A tyrosine in a loop, with a leucine and an arginine just before it, marks this binding site on the (S)-ureidoglycine aminohydrolase cupin domain-containing protein from Hypocreomycetidae. The binder is a helical minibinder of 77 residues. All structures here are models, and every statement about binding is a prediction computed from them, not a measurement.

Target sequence, possibly one domain of the protein: MREQPMAGVVGGPGQMGGVELEMEDWEVAPGRVRDESSENIAFSNSYLTSGQPITVSEDISFNVLVIKPGSASHWSVEDDKLRTCSVAAGKVRVTMGEKTFQLGPNGMFVVRPGQACKVENRLYVDSVIHCTTIDNFSLQ

Starting binder: NQEEEEEDERLYQEMMRMIRELQERLEAAGSAEERAAIISMYRGEVMNLLAKVGGRSSEDARELRENLMDFMAHLNQ

The predicted pose of the binder on its target:
């Protein structure tokens, strides 16, 4: 049995004050709330970070991307997708074309069709991004 | 300037190697006494790296210093 590494639990820049909120039972299991039509209407952090991207509607999906310390995520060029991404925790360095910028919690960036994107986490803790992807999006 | 950017990147990579090494040593440690000794040694390593970053004014150096200070605070818990 392996002991938990110390650095793997270090809080990110956005965990101020040390307040820890209690999880609801549904958030632990099954990690989803469904309406009377069996449509998923809420998803817990554990579901989103342990599972596949969720489908919001035919052309709209959502996922959570956890970028480990010192790691980068290189996003493929997609000709028909719009991706809107919000930083939930940590801080990321984003490169699109000749532009490089950094943003922290509650910031967002947009990756338009045809655009390559690199997202780098320069912190020693995780950074977390919430992404909504719209498929079949026309180029503007 | 480019020399400053290259040195900032080298110092960043040094920090990341140090933290990775610390993680590996803590995972391999078999006792609380051994873990405390490892942490004490790495407080020294963090201080050495902070000294190397000190006085540098680039945005990258500032971020590196912030990372190191936060990490030091964590080690002191």
């Amino acid at each position: 049995m392996r002991e938990q590494p110390m650095a793997g639990v270090v809080g990110g820049p956005g965990q101020m004050g040390g307040v820890e909120l209690e999880m609801e039972d549904w958030e632990v299991a099954p990690g989803r709330v469904r309406d009377e039509s069996s449509e998923n209407i809420a998803f817990s952090n554990s579901y989103l970070t342990s599972g596949q991207p969720i489908t919001v509607s035919e052309d709209i999906s959502f996922n959570v991307l956890v970028i480990k310390p010192g790691s980068a995520s290189h996003w493929s060029v997609e000709d028909d997708k719009l991706r809107t991404c919000s930083v939930a925790a940590g801080k990321v360095r984003v490169t699109m074309g000749e532009k490089t910028f950094q943003l922290g919690p509650n910031g967002m960036f947009v990756v338009r069709p045809g655009q390559a994107c690199k997202v780098e986490n320069r912190l020693y803790v995780d950074s977390v991004i919430h992404c909504t992807t719209i498929d079949n999006f026309s180029l503007q | 300037n480019q020399e400053e950017e290259e040195e900032d990147e080298r110092l960043y990579q040094e920090m990341m190697r140090m933290i990775r090494e610390l993680q590996e040593r803590l995972e391999a440690a078999g006792s609380a006494e051994e873990r405390a000794a490892i942490i004490s040694m790495y407080r020294g390593e963090v201080m050495n790296l902070l000294a190397k970053v000190g006085g540098r004014s680039s945005e990258d150096a500032r971020e590196l210093r912030e990372n190191l200070m936060d990490f030091m605070a964590h080690l002191n818990q």

Helices 1 and 3 of the starting binder face the target. On helix 1, E9 and Y12 engage target R122, while M16, I19 and L26 rest against target P69, Y124 and M6, respectively. On helix 3, N67, D70 and F71 gather around target Y124, H74 meets target M6, and the acidic E59, D60 and E63 face a target patch of K91, R93 and Q102. Each variant is made from the running best, initially this design, and all mutations are in the binder.

With E7→L/I19→V/R35→Q, predicted affinity falls. Position 7 on helix 1 has no lasting contact in either form, and position 35 on helix 2 gives up only a glancing touch with target E3. The shorter V19 still lies against target Y124, but binder N67 no longer does, and binder E63 loses its hydrogen bond to target Q102. No single mutation can be blamed.

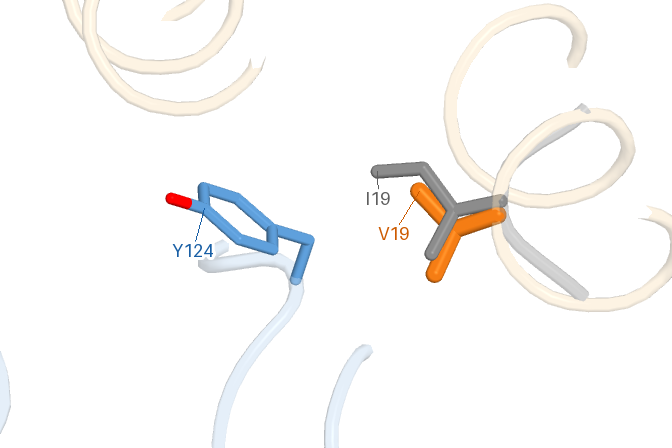
I19→V beside target Y124, with the old binder laid onto the new pose, the old side chain gray, the new one orange and the target blue. Here and below, any dashes link polar atoms that lie close in one sampled model; the text follows the consensus of the predictions, so the two can differ.

D70→V, on helix 3, is predicted to weaken binding. The aspartate lies against target Y124 and hydrogen-bonds to it, whereas valine only grazes it. The binder shifts, and its E66 gains a salt bridge to target K91 while its N67 leaves Y124. The looser hold on the tyrosine probably outweighs the new charge pair.

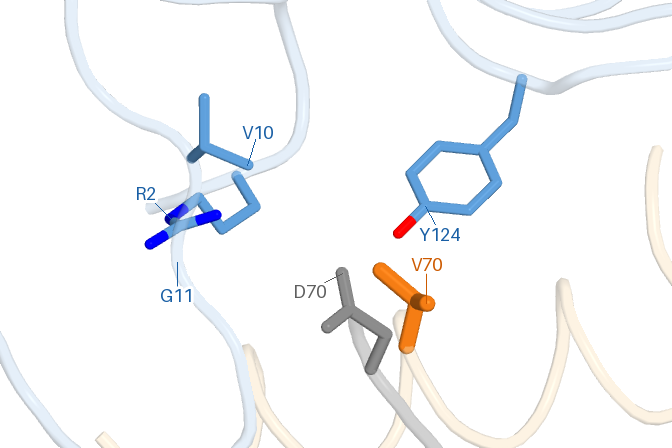
D70→V with target R2, V10, G11 and Y124.

Y12→Q/Q23→E/E63→Q underperforms badly in silico. In the running best, binder Y12 lies along target R122 and hydrogen-bonds to its backbone, binder E63 pairs with target K91 and R93 and bonds to Q102, and Q23 on helix 1 has no steady partner. The variant cannot be placed reliably on the target, so the loss of the ring and of the charge are only candidate causes.

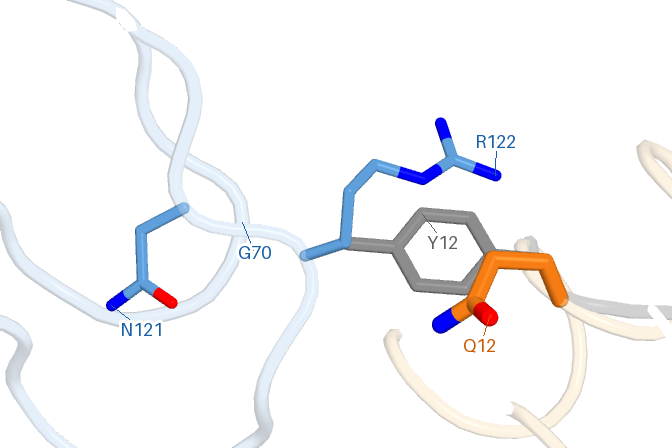
Y12→Q near target G70, N121 and R122, with the variant laid onto the earlier pose.

M16→F leaves predicted affinity about where it was. Methionine reaches only target P69, while the broader phenylalanine also covers G70 and R122. As the binder shifts, its I19 gains target P69 and its N67 bonds to the R122 backbone, but its Y12 and D70 lose their hydrogen bonds to R122 and Y124. Gains and losses seem to cancel, and the starting design remains the running best.

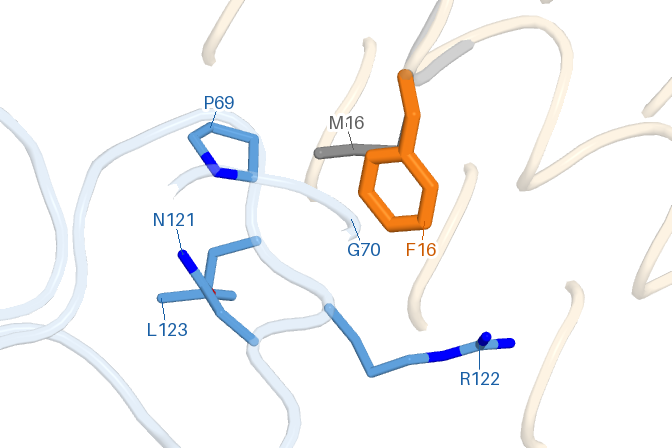
M16→F among target P69, G70, N121, R122 and L123, with the old binder laid onto the new pose.

For Y12→Q/M16→R/E27→D, the modelled interaction gets much weaker, and no trustworthy arrangement of the complex emerges. Binder E27 on helix 1 has no stable contact to lose. The other mutations remove the ring lying on target R122 and replace the nonpolar partner of target P69 with a positive charge, which the nearby R122 might repel.

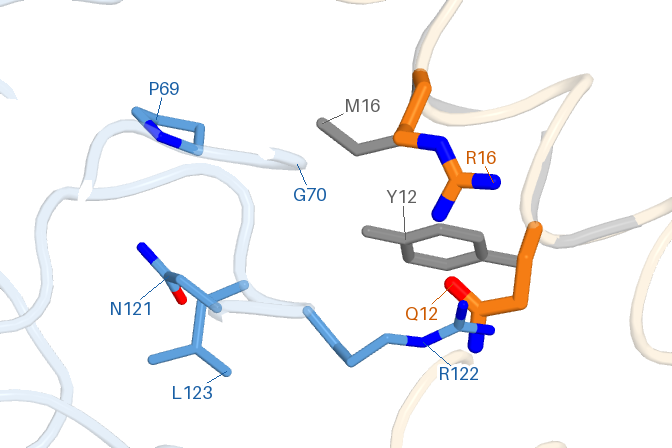
M16→R and Y12→Q laid onto the earlier pose, with target P69, G70, N121, R122 and L123.

E9→I/E59→Q/L75→F is predicted to be very harmful. Isoleucine cannot reproduce the salt bridge from binder E9 to target R122, and glutamine alters the group that hydrogen-bonds to target Q102. L75 on helix 3 has no regular contact beforehand. Losing the salt bridge is a plausible cause, but the variant's placement is too uncertain to confirm it.

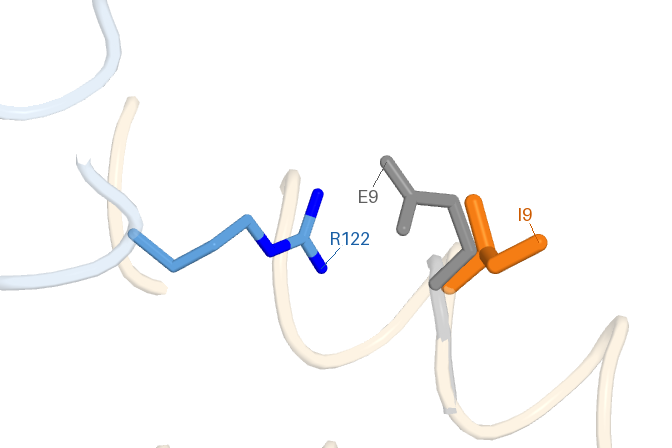
E9→I beside target R122, with the variant laid onto the earlier pose.

With E9→F/L22→F/E27→R, all on helix 1, predicted affinity falls steeply and the model finds no convincing fit. Of the original residues, only E9 holds the target steadily, through its salt bridge to R122. This again suggests that the acid matters, although extra bulk at position 22 or the reversed charge at 27 could also contribute.

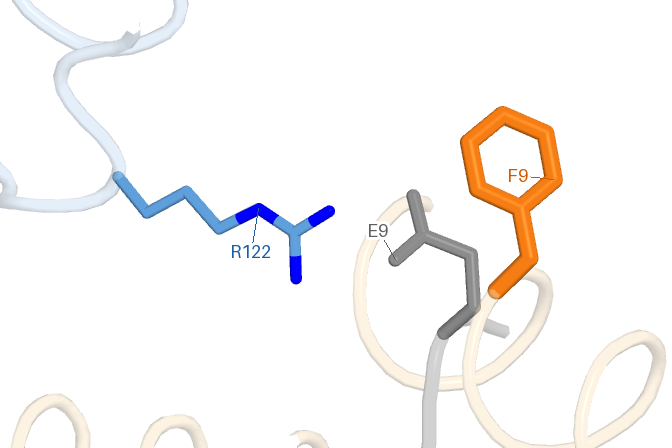
E9→F beside target R122.

Y12→Q/E27→Q/H74→Y is predicted to weaken binding greatly. It replaces the binder residues lying against target R122 and M6, and its own contacts cannot be read with confidence. Every variant carrying Y12→Q fares very poorly, which hints that the ring is valuable against the arginine's long side chain, though that mutation is never tested alone.

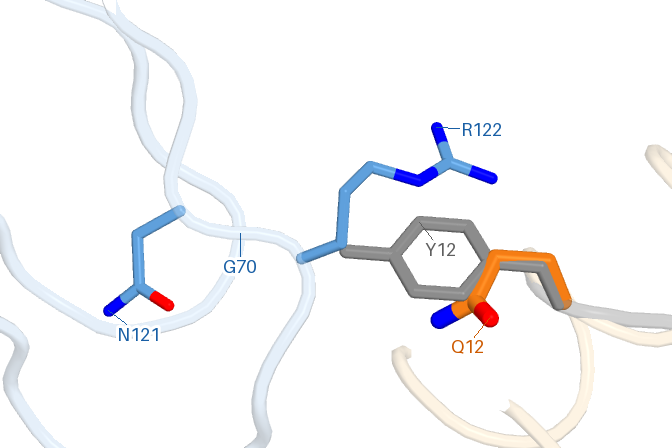
Y12→Q laid onto the earlier pose, with target G70, N121 and R122.

M16→F/N67→E/H74→D outperforms the starting design in silico and becomes the running best. F16 extends the contact with target P69 to G70 and R122. E67 stays against target L123 and trades packing on Y124 for a hydrogen bond to its backbone. Position 74 leaves target M6 to lie against Y124 and bond to the backbone of target V9.

The binder also moves, bringing its I19 onto target P69 and its L22 and F71 onto V9. It gives up the salt bridges to target R93 and the hydrogen bond from its Y12 to R122. Since M16→F alone makes little difference, the gain presumably needs one or both helix 3 mutations, perhaps together with the phenylalanine.

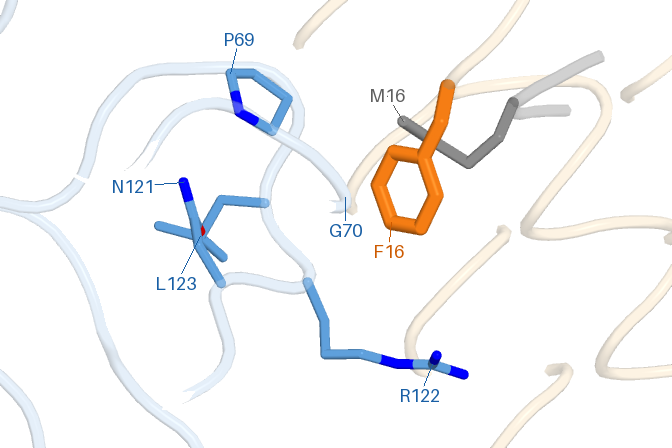
M16→F with target P69, G70, N121, R122 and L123.

F71→Y makes the modelled interaction far weaker. Phenylalanine touches both target V9 and Y124, but tyrosine keeps only Y124. The binder slides, its L22 and D74 lose V9, and its I19 loses target P69. New salt bridges from binder D60 to target R93 and R122, and a hydrogen bond from D74 to Y124, do not compensate. The added hydroxyl may fit poorly in this largely nonpolar spot.

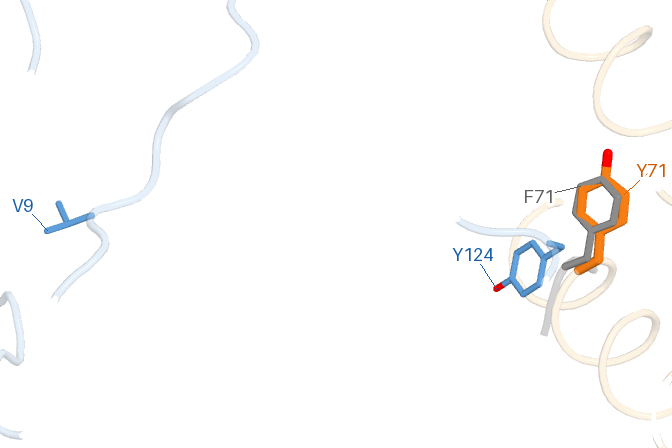
F71→Y with target V9 and Y124.

Q23→M/F71→Y/L75→K underperforms by a wide margin in silico and yields no dependable pose. Beforehand, binder Q23 and L75 only brush target V9 and V10, respectively, while F71 sits against V9 and Y124. Given its effect alone, F71→Y may be enough to explain the result.

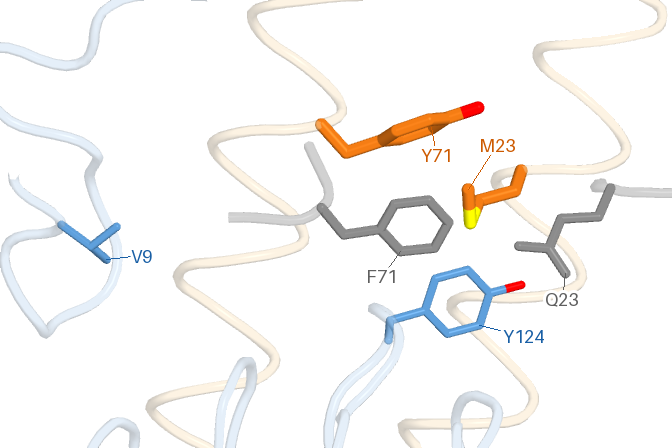
F71→Y and Q23→M with target V9 and Y124.

D70→L is predicted to be harmless but brings no gain, and it is not kept. Like aspartate, leucine lies against target Y124 and hydrogen-bonds to it through the binder's backbone, which needs no particular side chain. That may explain the contrast with D70→V, made when the aspartate side chain supplied the bond.

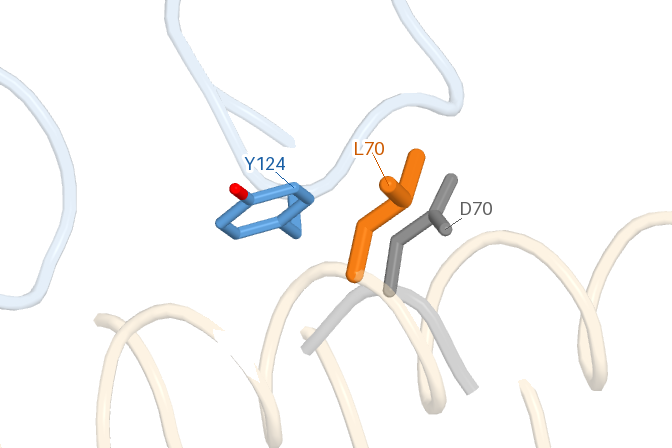
D70→L beside target Y124.

With I19→A, predicted affinity rises, and the variant becomes the running best. Alanine touches target P69 and Y124 just as isoleucine does, but the binder settles differently. Its M15 now reaches Y124, and its R20 lies against P69 and hydrogen-bonds to that backbone. Binder L22, E63 and E67 give up their holds on target V9, Q102 and L123, respectively. A lone methyl group may let helix 1 sit closer to the target loops. The earlier valine variant shows no such benefit, but valine is still branched and came with other mutations.

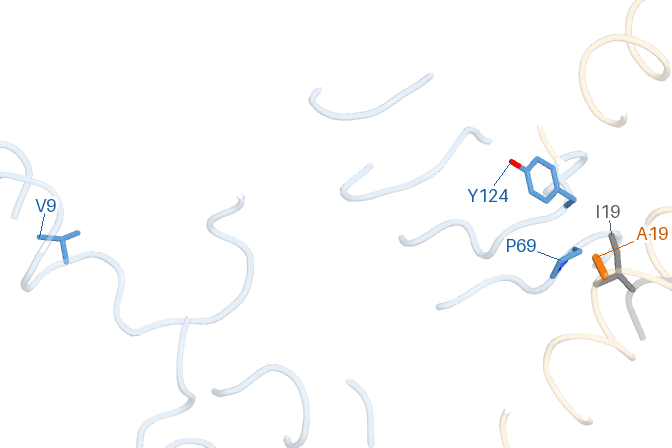
I19→A with target V9, P69 and Y124.

D70→L, now on the A19 background, leaves the modelled interaction about as strong as before. The packing and backbone hydrogen bond to target Y124 persist, and binder E67 regains target L123. The charge at position 70 appears dispensable in this pose, but the running best keeps its aspartate.

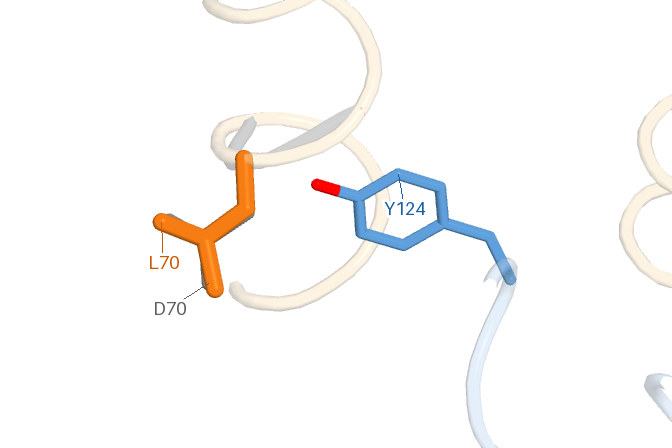
D70→L beside target Y124, with the old binder laid onto the new pose.

F16→K/F71→W/D74→L is predicted to be severely harmful. F16 covers target P69, G70 and R122, and F71 and D74 hold target Y124, yet none of their replacements keeps a stable contact, and the binder adopts a different pose. Adding a charge, enlarging a ring and removing a hydrogen-bonding group together probably dislodges both helices.

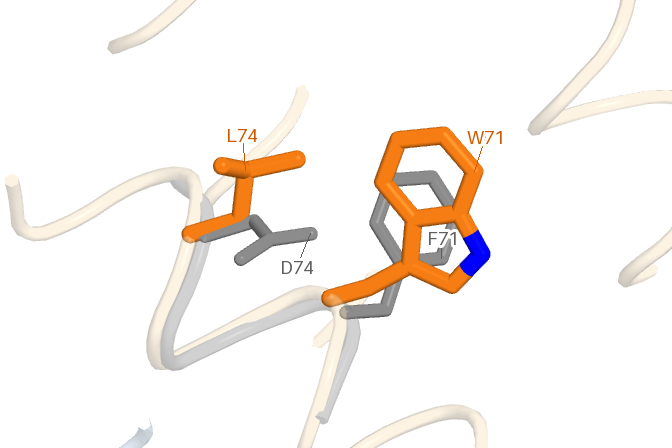
D74→L and F71→W, with the old binder laid onto the new pose and no target residue near enough to draw.

With F16→M/A19→F/E67→N, predicted affinity falls sharply. M16 keeps only target P69, and F19 only target Y124. N67 bonds to the target R122 backbone and rests on L123, both of which E67 merely grazes. Some starting contacts return, including the salt bridges to target R93, but binder M15 and R20 lose their packing and binder Q23 loses a hydrogen bond to target K68. A large ring at 19 may prop helix 1 away, though the two reversions could share the blame.

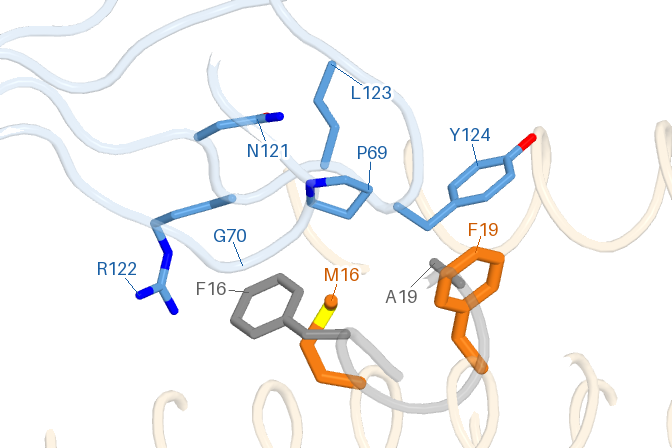
F16→M and A19→F with target P69, G70, N121, R122, L123 and Y124.

M18→L performs on a par with the running best in silico and is not carried forward. The pose shifts, but neither side chain at this helix 1 position makes lasting contact with the target, which probably explains why one nonpolar residue can replace the other.

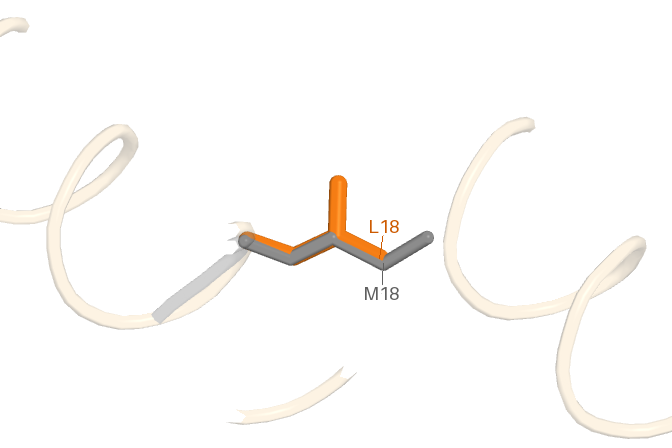
M18→L, with no target residue near enough to draw.

A19→K is predicted to weaken binding drastically, leaving the binder without a credible position on the target. Alanine fits against target P69 and Y124, where a long, charged lysine probably lacks room and would have to shed its surrounding water.

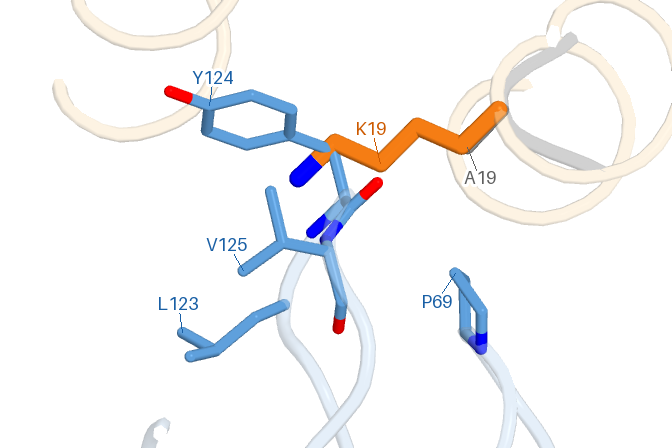
A19→K laid onto the earlier pose, with target P69, L123, Y124 and V125.

The overall best design carries M16→F/I19→A/N67→E/H74→D. It far outperforms the starting binder in silico, and its interface is modelled with confidence.

Final binder: NQEEEEEDERLYQEMFRMARELQERLEAAGSAEERAAIISMYRGEVMNLLAKVGGRSSEDARELREELMDFMADLNQ

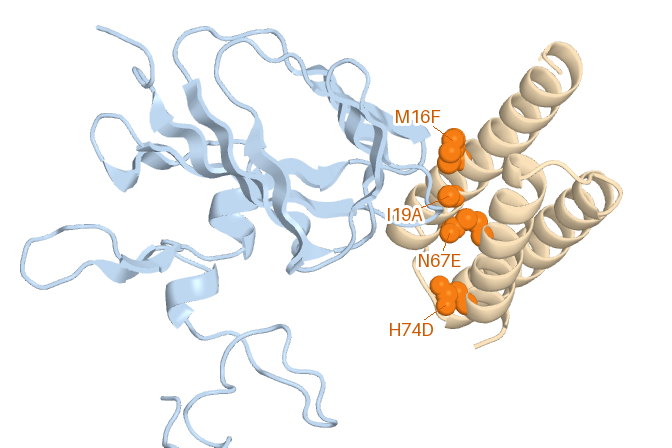
The final complex, with the target pale blue, the binder pale orange and side chains that differ from the start as orange spheres.

The predictions favor a binder that surrounds target Y124 while covering P69, G70 and R122. On helix 1, they favor a very small side chain at 19, the only gain traced to a single mutation. Around it, nonpolar M15 meets Y124, aromatic F16 spans P69, G70 and R122, R20 holds P69, and polar Q23 hydrogen-bonds to target K68 and D126. An acid at 9 and a tyrosine at 12 appear to suit R122, though that evidence comes from combined mutations. On helix 3, the favored design meets Y124 with phenylalanine at 71, a hydrogen-bonding aspartate at 74, and either aspartate or leucine at 70. Glutamate at 67 belongs to a favored combination but ends up only lightly engaged.

The predictions disfavor lysine at 19 and tyrosine at 71 and, less certainly, a bulky ring at 19 or a positive charge at 16. They also disfavor poses that gain salt bridges to target K91 or R93 at the cost of close packing around P69 and Y124.